Mutations in a nanobody designed against ribosomal silencing factor RsfS

The starting design was a 112-residue nanobody (VHH) that could not be placed with confidence on its target, ribosomal silencing factor RsfS from the Terrabacteria group. All structures and binding outcomes here were computed predictions, and none was measured. Residues are numbered sequentially along each chain, not by an antibody scheme.

Target sequence: MFTRNVYNLNMSKSTILENYARMVTDIASENLGEEIVLLDTGEISLFSEFSILITGQTDRHLESLSQKIMREMKKSGNKIHHKEGSGKTGWILLDYFGLSVHILLDEKRNNYDLESLWSSAKEIVRIH

Starting nanobody: EVQLVESGGGLVQAGGSLRLSCVASGITLSLFNMAWYRQPPGNERDWVATILRDLTSYADSVKGRFTVSRDNAKNTLYLQMNSLEPEDTATYYCWDIARDIWGQGTLVTVSS

The two are predicted to dock like this:
Amino acid sequence: MFTRNVYNLNMSKSTILENYARMVTDIASENLGEEIVLLDTGEISLFSEFSILITGQTDRHLESLSQKIMREMKKSGNKIHHKEGSGKTGWILLDYFGLSVHILLDEKRNNYDLESLWSSAKEIVRIH
Amino acid sequence: EVQLVESGGGLVQAGGSLRLSCVASGITLSLFNMAWYRQPPGNERDWVATILRDLTSYADSVKGRFTVSRDNAKNTLYLQMNSLEPEDTATYYCWDIARDIWGQGTLVTVSS
Repeated sequence: MFTRNVYNLNMSKSTILENYARMVTDIASENLGEEIVLLDTGEISLFSEFSILITGQTDRHLESLSQKIMREMKKSGNKIHHKEGSGKTGWILLDYFGLSVHILLDEKRNNYDLESLWSSAKEIVRIH
Repeated sequence: EVQLVESGGGLVQAGGSLRLSCVASGITLSLFNMAWYRQPPGNERDWVATILRDLTSYADSVKGRFTVSRDNAKNTLYLQMNSLEPEDTATYYCWDIARDIWGQGTLVTVSS
């Protein structure tokens, strides 16, 4: 039975991008990421319609999460635009067009008041 | 590979203004996470402001008085400081958060 026109016919770019964002939160959760938050940042950022925060436990865990996310995103046809940081620095940014993924040690997330950058954003998902 | 050099510090009267610059060199860094910190004499280093692409956040003590901005063409981060008070006296540092690279600092002295 054909159902493409019912579910996908008029999907906006925003909806498609939200689906990618939700996939990233699932990957993070399945790979032991913690305090995973998906934010609608389209009203506060010109560059990111969605932003995701993920806490990792160690330098190596940050790298593992980033590699898994990049691999699965590439398999789904979403090539990374820009990558910054490393597990060693405690903060990795994966920048997909319209979607920003932040993977951080708890220290970086809490000690630098980084979530204040998104204080007016709408929270879509939170996974503990 | 990335170097950060702050400038623009000096002596200024209370109520005055000063603009600090932080010039980044190395690879072009058009989309990076930067912060301003300050260290008052005899005290620990305090967070002042953060910029991530087009998002900004400020410490409560400087909100409304300080503005961070960036000129990507010049690889330069700015801190505009208005309505300066003696308690703003400090060495100001820029920090590339993602690479964990600090500048050398620039001294701001606000006299009463």

Step 1 made L31F in the nanobody's CDR1, where the leucine had no dependable contacts. The variant ranked about level with the start, which remained the running best. The phenylalanine offered more hydrophobic surface, but the complex stayed uncertain.

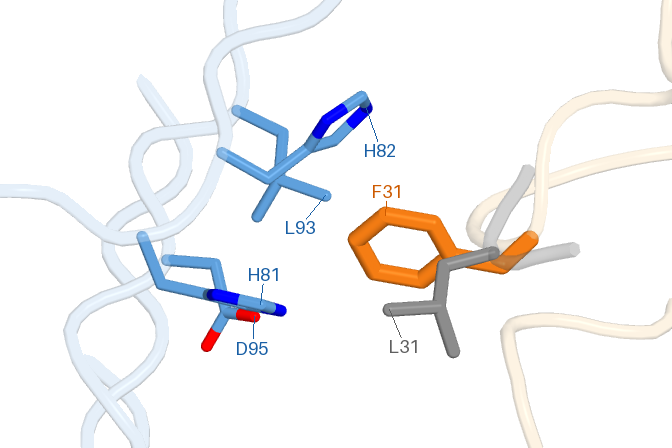
L31F near target His81, His82, Leu93 and Asp95, with the old side chain gray, the new one orange and target residues blue. Each close-up shows one of several predicted models, with close polar atoms joined by dashes; only those that persist from model to model count as bonds in the text.

Step 2 combined D54F in CDR2 with W95M and D100L in CDR3, all at positions without known partners. This design ranked lower and was set aside. Trading two acids for hydrophobic residues and shrinking the tryptophan gave no reliable placement, and the effects could not be separated.

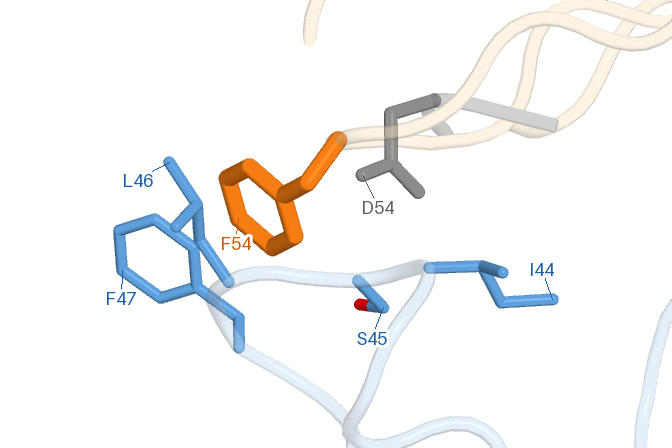
D54F beside target Ile44, Ser45, Leu46 and Phe47.

In step 3, L55G in CDR2 came with A98V and D100S in CDR3; none of the old residues had assignable contacts. The result ranked below the start. Losing a hydrophobic side chain or a charge may have mattered, but there was no trustworthy interface to check.

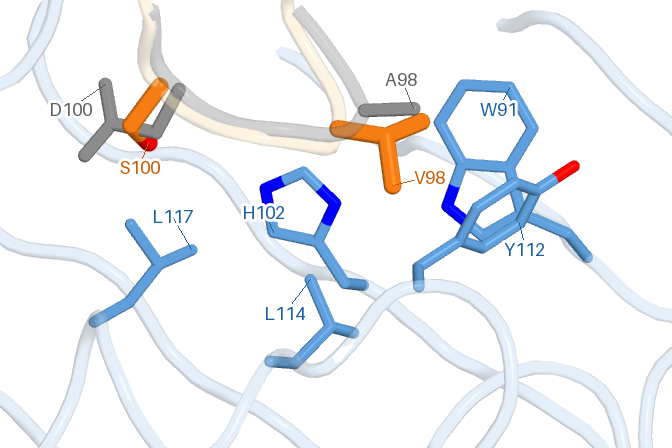
A98V and D100S near target Trp91, His102, Tyr112, Leu114 and Leu117, with the old binder overlaid on the new pose.

Step 4 tested D54V alone, replacing a CDR2 aspartate of undetermined contacts with a branched hydrocarbon. It ranked lower. Although the pose remained unresolved, the single change suggested that this position preferred the small polar residue.

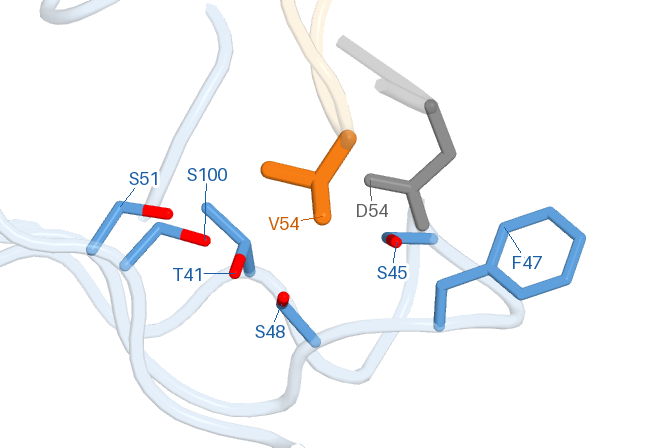
D54V near target Ser45, Phe47, Ser48 and Ser100, with the old binder overlaid on the new pose.

Step 5 changed each loop, with N33H in CDR1, D54L in CDR2 and I97F in CDR3, none replacing a residue with established contacts. The combination ranked lower and had no settled position. Removing the nanobody's Asp54 might have been enough, so little was learned about the two new rings.

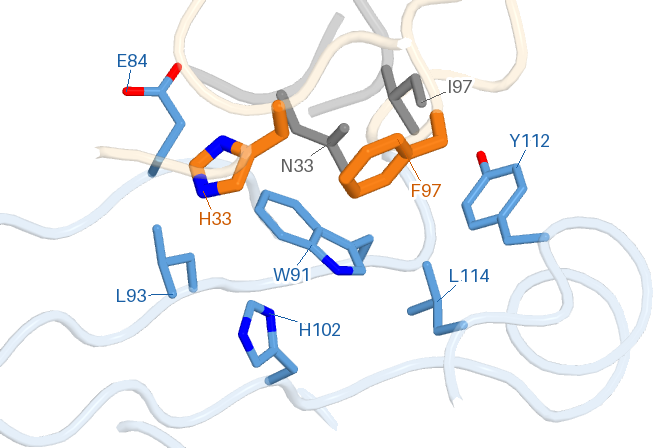
I97F and N33H near target Glu84, Trp91, Leu93, His102, Tyr112 and Leu114.

Step 6, R99A, trimmed a CDR3 arginine with no identified partner. The ranking was essentially unchanged, and the start was kept. The placement stayed doubtful, and the long positive side chain seemed to contribute little.

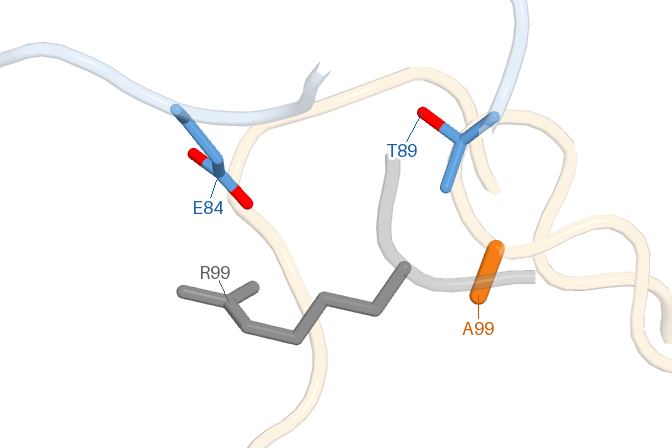
R99A near target Glu84 and Thr89.

Step 7 introduced L55N in CDR2, where the leucine's contacts were unknown. The variant ranked lower, without a credible pose. Asparagine is similar in size but polar, so hydrophobic character probably counted here.

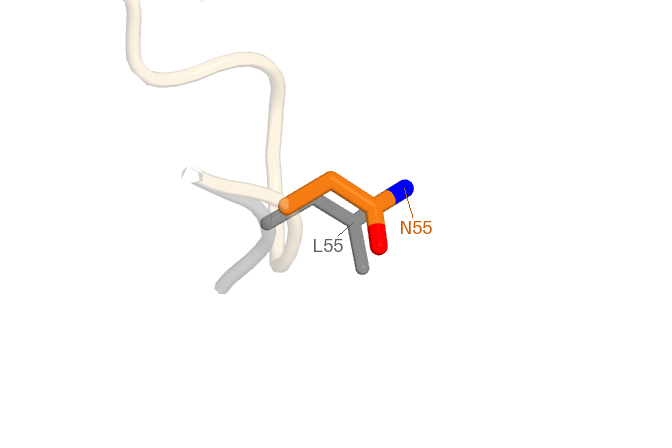
L55N with the old binder overlaid on the new pose and no target residue close enough to draw.

Step 8 brought together F32L in CDR1 and R53L and D54V in CDR2, at positions with no defined contacts. The start ranked higher than this variant. No firm interface emerged, and because D54V had been unfavorable alone, neither leucine could be judged.

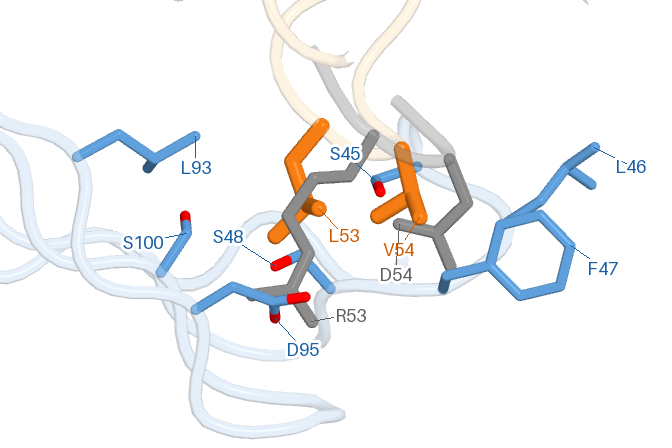
D54V and R53L near target Ser45, Leu46, Phe47, Leu93 and Asp95, with the old binder overlaid on the new pose.

Step 9 made L31S and F32Y in CDR1 and L55Y in CDR2, replacing hydrophobic residues whose partners were unclear. It ranked lower. Each mutation added a hydroxyl group, but the uncertain model could not show whether polarity or shape was responsible.

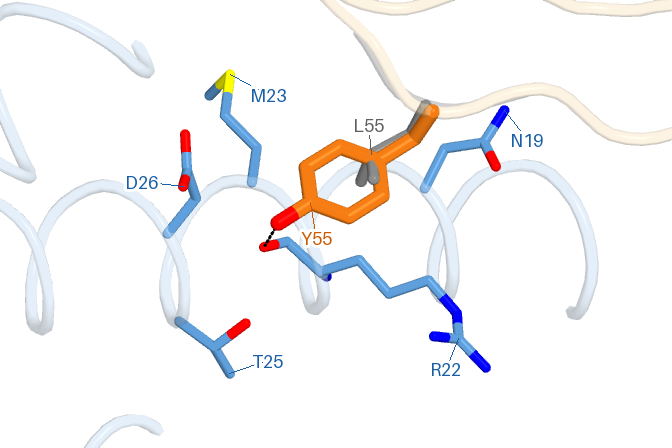
L55Y near target Asn19, Arg22, Met23, Thr25 and Asp26, with the old binder overlaid on the new pose.

Step 10, S57W, put a large ring in place of a CDR2 serine with no assigned contacts. This variant ranked below the start. Its position on the target was unreliable, so crowding or loss of the hydroxyl could only be guessed at.

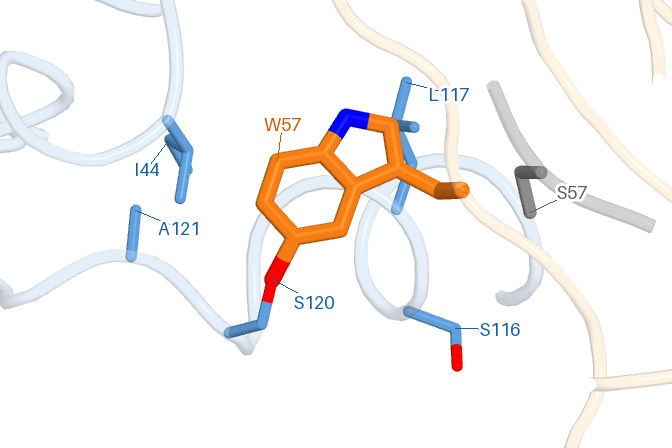
S57W near target Ile44, Ser116, Leu117, Ser120 and Ala121.

Step 11, N33W, put a large ring in place of a CDR1 asparagine, also without assigned contacts. The design ranked higher and became the running best. The complex now had a confident pose, with the nanobody's Trp33 against target Trp91 and Leu114. The broad indole probably covered this hydrophobic patch as asparagine could not, giving the nanobody an anchor.

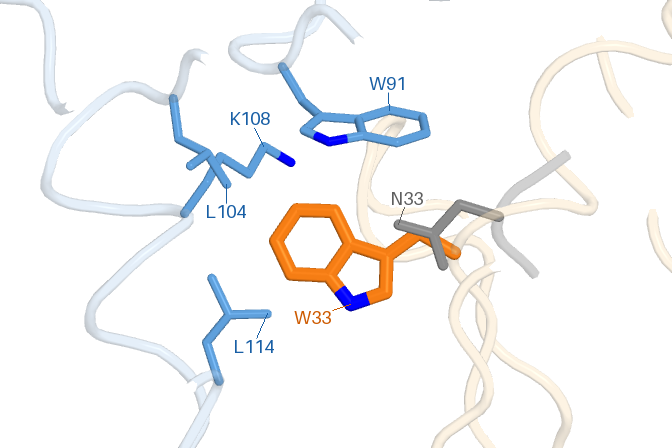
N33W among target Trp91, Leu104, Lys108 and Leu114.

Step 12 made I97A in CDR3, where the isoleucine's backbone had formed a hydrogen bond to target Lys108. It ranked higher and was carried forward along with N33W. The alanine rested on target Trp91 instead. The nanobody's Trp33 also reached target Tyr112, and its Asp100 gained a salt bridge to target Lys108. The smaller side chain probably let CDR3 settle differently, improving the fit of its neighbors.

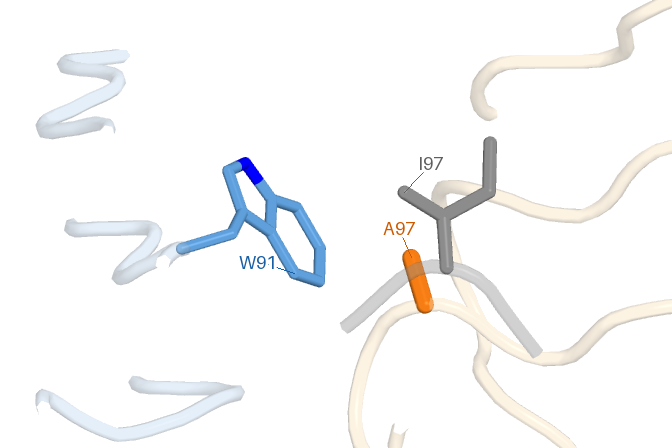
I97A beside target Trp91, with the old binder overlaid on the new pose.

Step 13 combined S30D, D54E and D100P. In CDR1, Ser30 had hydrogen-bonded to target Glu84. In CDR2, Asp54 had lain against target Ser45 and Phe47, with hydrogen bonds to that serine and the backbone of target Leu46. In CDR3, Asp100 had touched target Thr89 and paired with target Lys108. The variant ranked far lower, lost its defined pose and was dropped. Each mutation could have contributed: an aspartate at position 30 might repel target Glu84, a glutamate at 54 might overreach the target loop, and a proline at 100 could not keep the salt bridge.

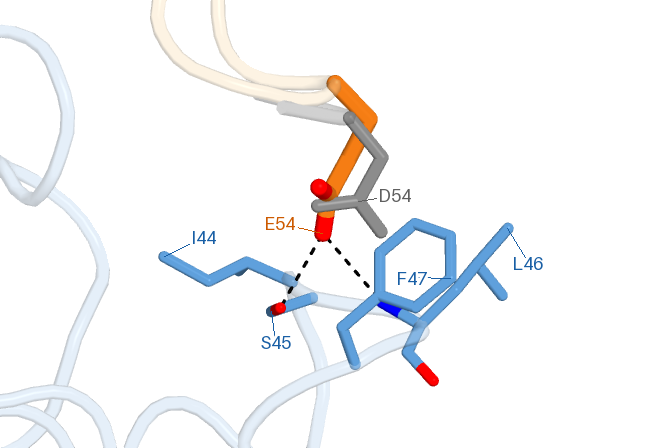
D54E beside target Ile44, Ser45, Leu46 and Phe47.

Step 14 tested L52K, replacing a CDR2 leucine nestled against target His102, Leu117 and Trp118. It ranked far below the running best, which was retained. The nanobody could no longer be placed reliably. The likely reason was the cost of burying a charged amine in a largely hydrophobic site with no acid among those partners.

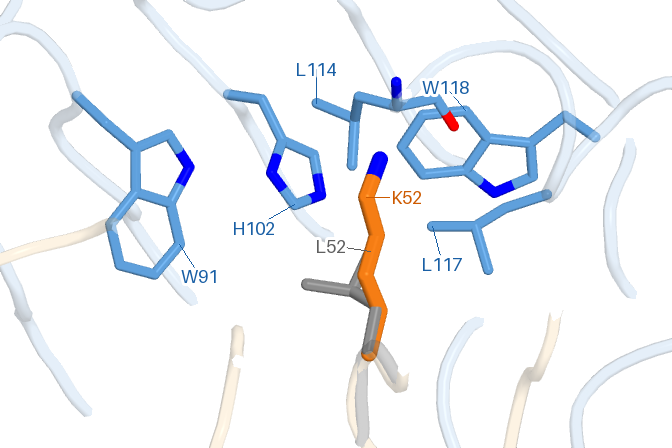
L52K near target Trp91, His102, Leu114, Leu117 and Trp118, with the variant overlaid on the earlier design's pose.

Step 15 combined F32G, R53Y and R99H. In CDR1, Phe32 had lain across target His82, Glu84, Trp91, Leu93 and Asp95. In CDR2, Arg53 had leaned on target Phe47 and formed a salt bridge to target Asp95. In CDR3, Arg99 had only grazed target Thr89. The design ranked far higher and became the running best.

The new Gly32 just brushed target Glu84 and Trp91, Tyr53 lay against target Phe47 and hydrogen-bonded to target Asp95, and His99 stayed marginal. The nanobody's Leu31 gained contact with target Phe47 and its Ala98 with target Trp91, while its Trp33 lost contact with target Lys108. Removing the phenylalanine may have let the loops sit closer to the target's strands, and tyrosine could suit both an aromatic and an acidic neighbor. No mutation was tested alone, so the credit belonged to the set.

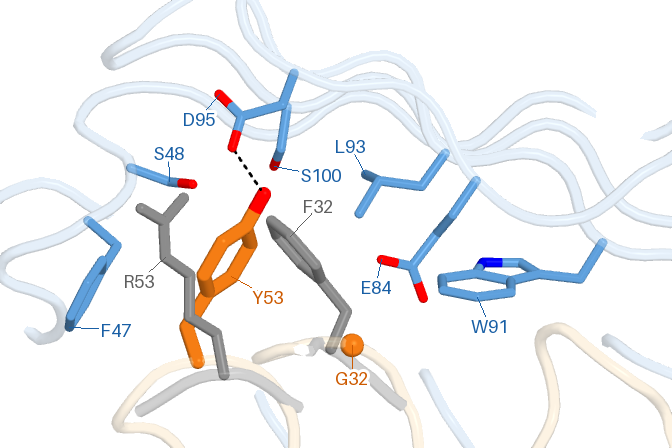
F32G and R53Y near target Phe47, Glu84, Trp91, Leu93 and Asp95.

Step 16 combined W33G, Y53R and A98G. In CDR1, Trp33 had covered target Trp91, Leu104, Tyr112 and Leu114. In CDR2, Tyr53 had engaged target Phe47 and Asp95, and in CDR3, Ala98 had sat against target Glu84 and Trp91. The variant ranked far lower and was not kept.

The new Gly33 offered only a backbone hydrogen bond to target Tyr112, and Gly98 skimmed target Glu84, Gly85 and Thr89. Arg53 kept the contact with target Phe47, restored the salt bridge to target Asp95 and added a hydrogen bond to target Ser100. Elsewhere, the nanobody's Leu31 moved from target Phe47 to His82, its Leu55 left target Leu117, its Thr50 met target Tyr112, and its Tyr37 hydrogen-bonded to the backbone of target Asn111. The added polar contacts apparently could not make up for the lost hydrophobic packing. Step 11 made the missing tryptophan a likely cause, though it was not isolated here.

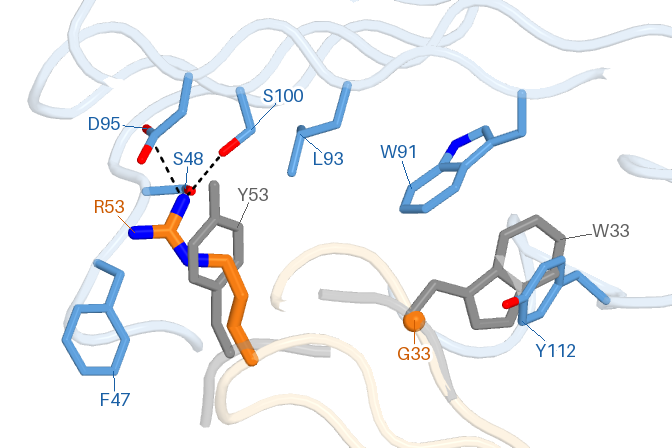
Y53R and W33G near target Phe47, Trp91, Asp95, Ser100 and Tyr112.

The best design overall came from step 15 and carried F32G, N33W, R53Y, I97A and R99H. It ranked far higher than the start and had a confidently predicted interface.

Final nanobody: EVQLVESGGGLVQAGGSLRLSCVASGITLSLGWMAWYRQPPGNERDWVATILYDLTSYADSVKGRFTVSRDNAKNTLYLQMNSLEPEDTATYYCWDAAHDIWGQGTLVTVSS

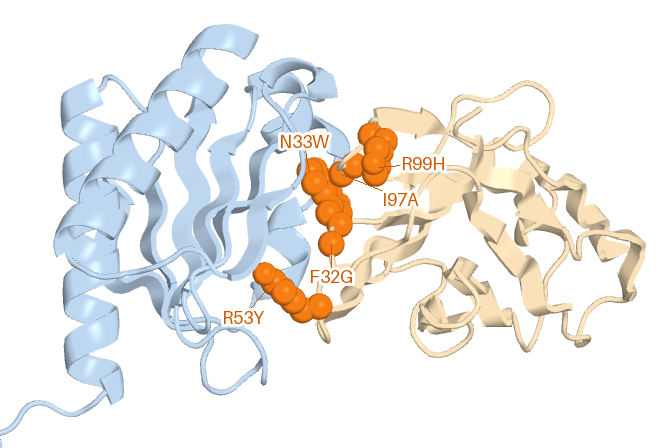
The final complex, with the target pale blue, the binder pale orange and side chains that differ from the start as orange spheres.

The predictions favored a binder that covered the hydrophobic surface shared by the target's strands and nearby helical residues. The clearest preferences were for tryptophan at nanobody position 33, over target Trp91, Leu104, Tyr112 and Leu114, and for leucine at 52, against target His102, Leu117 and Trp118. A small alanine at 97 was favored beside target Trp91, as were Gly32, Tyr53 and His99 as a group. The nanobody's Leu55 extended the hydrophobic contact to target Ile44, Leu117 and Trp118, while its Trp95 and framework Tyr37 and Trp102 gathered around target Tyr112.

Around this core, the predictions favored keeping well-matched polar residues on the nanobody: Asp54 at the target's Ser45 to Phe47 loop, Ser57 at target Ser116, Ser30 at target Glu84 and Asp100 at target Lys108, the last two supported only by contacts and combined mutations. Every variant that replaced the nanobody's Asp54 or Leu55 ranked lower, though most were compared before the pose was defined. The predictions argued against a charge at nanobody position 52, a bulky ring at 57, and giving up the hydrophobic cover on target Trp91, even in exchange for new hydrogen bonds.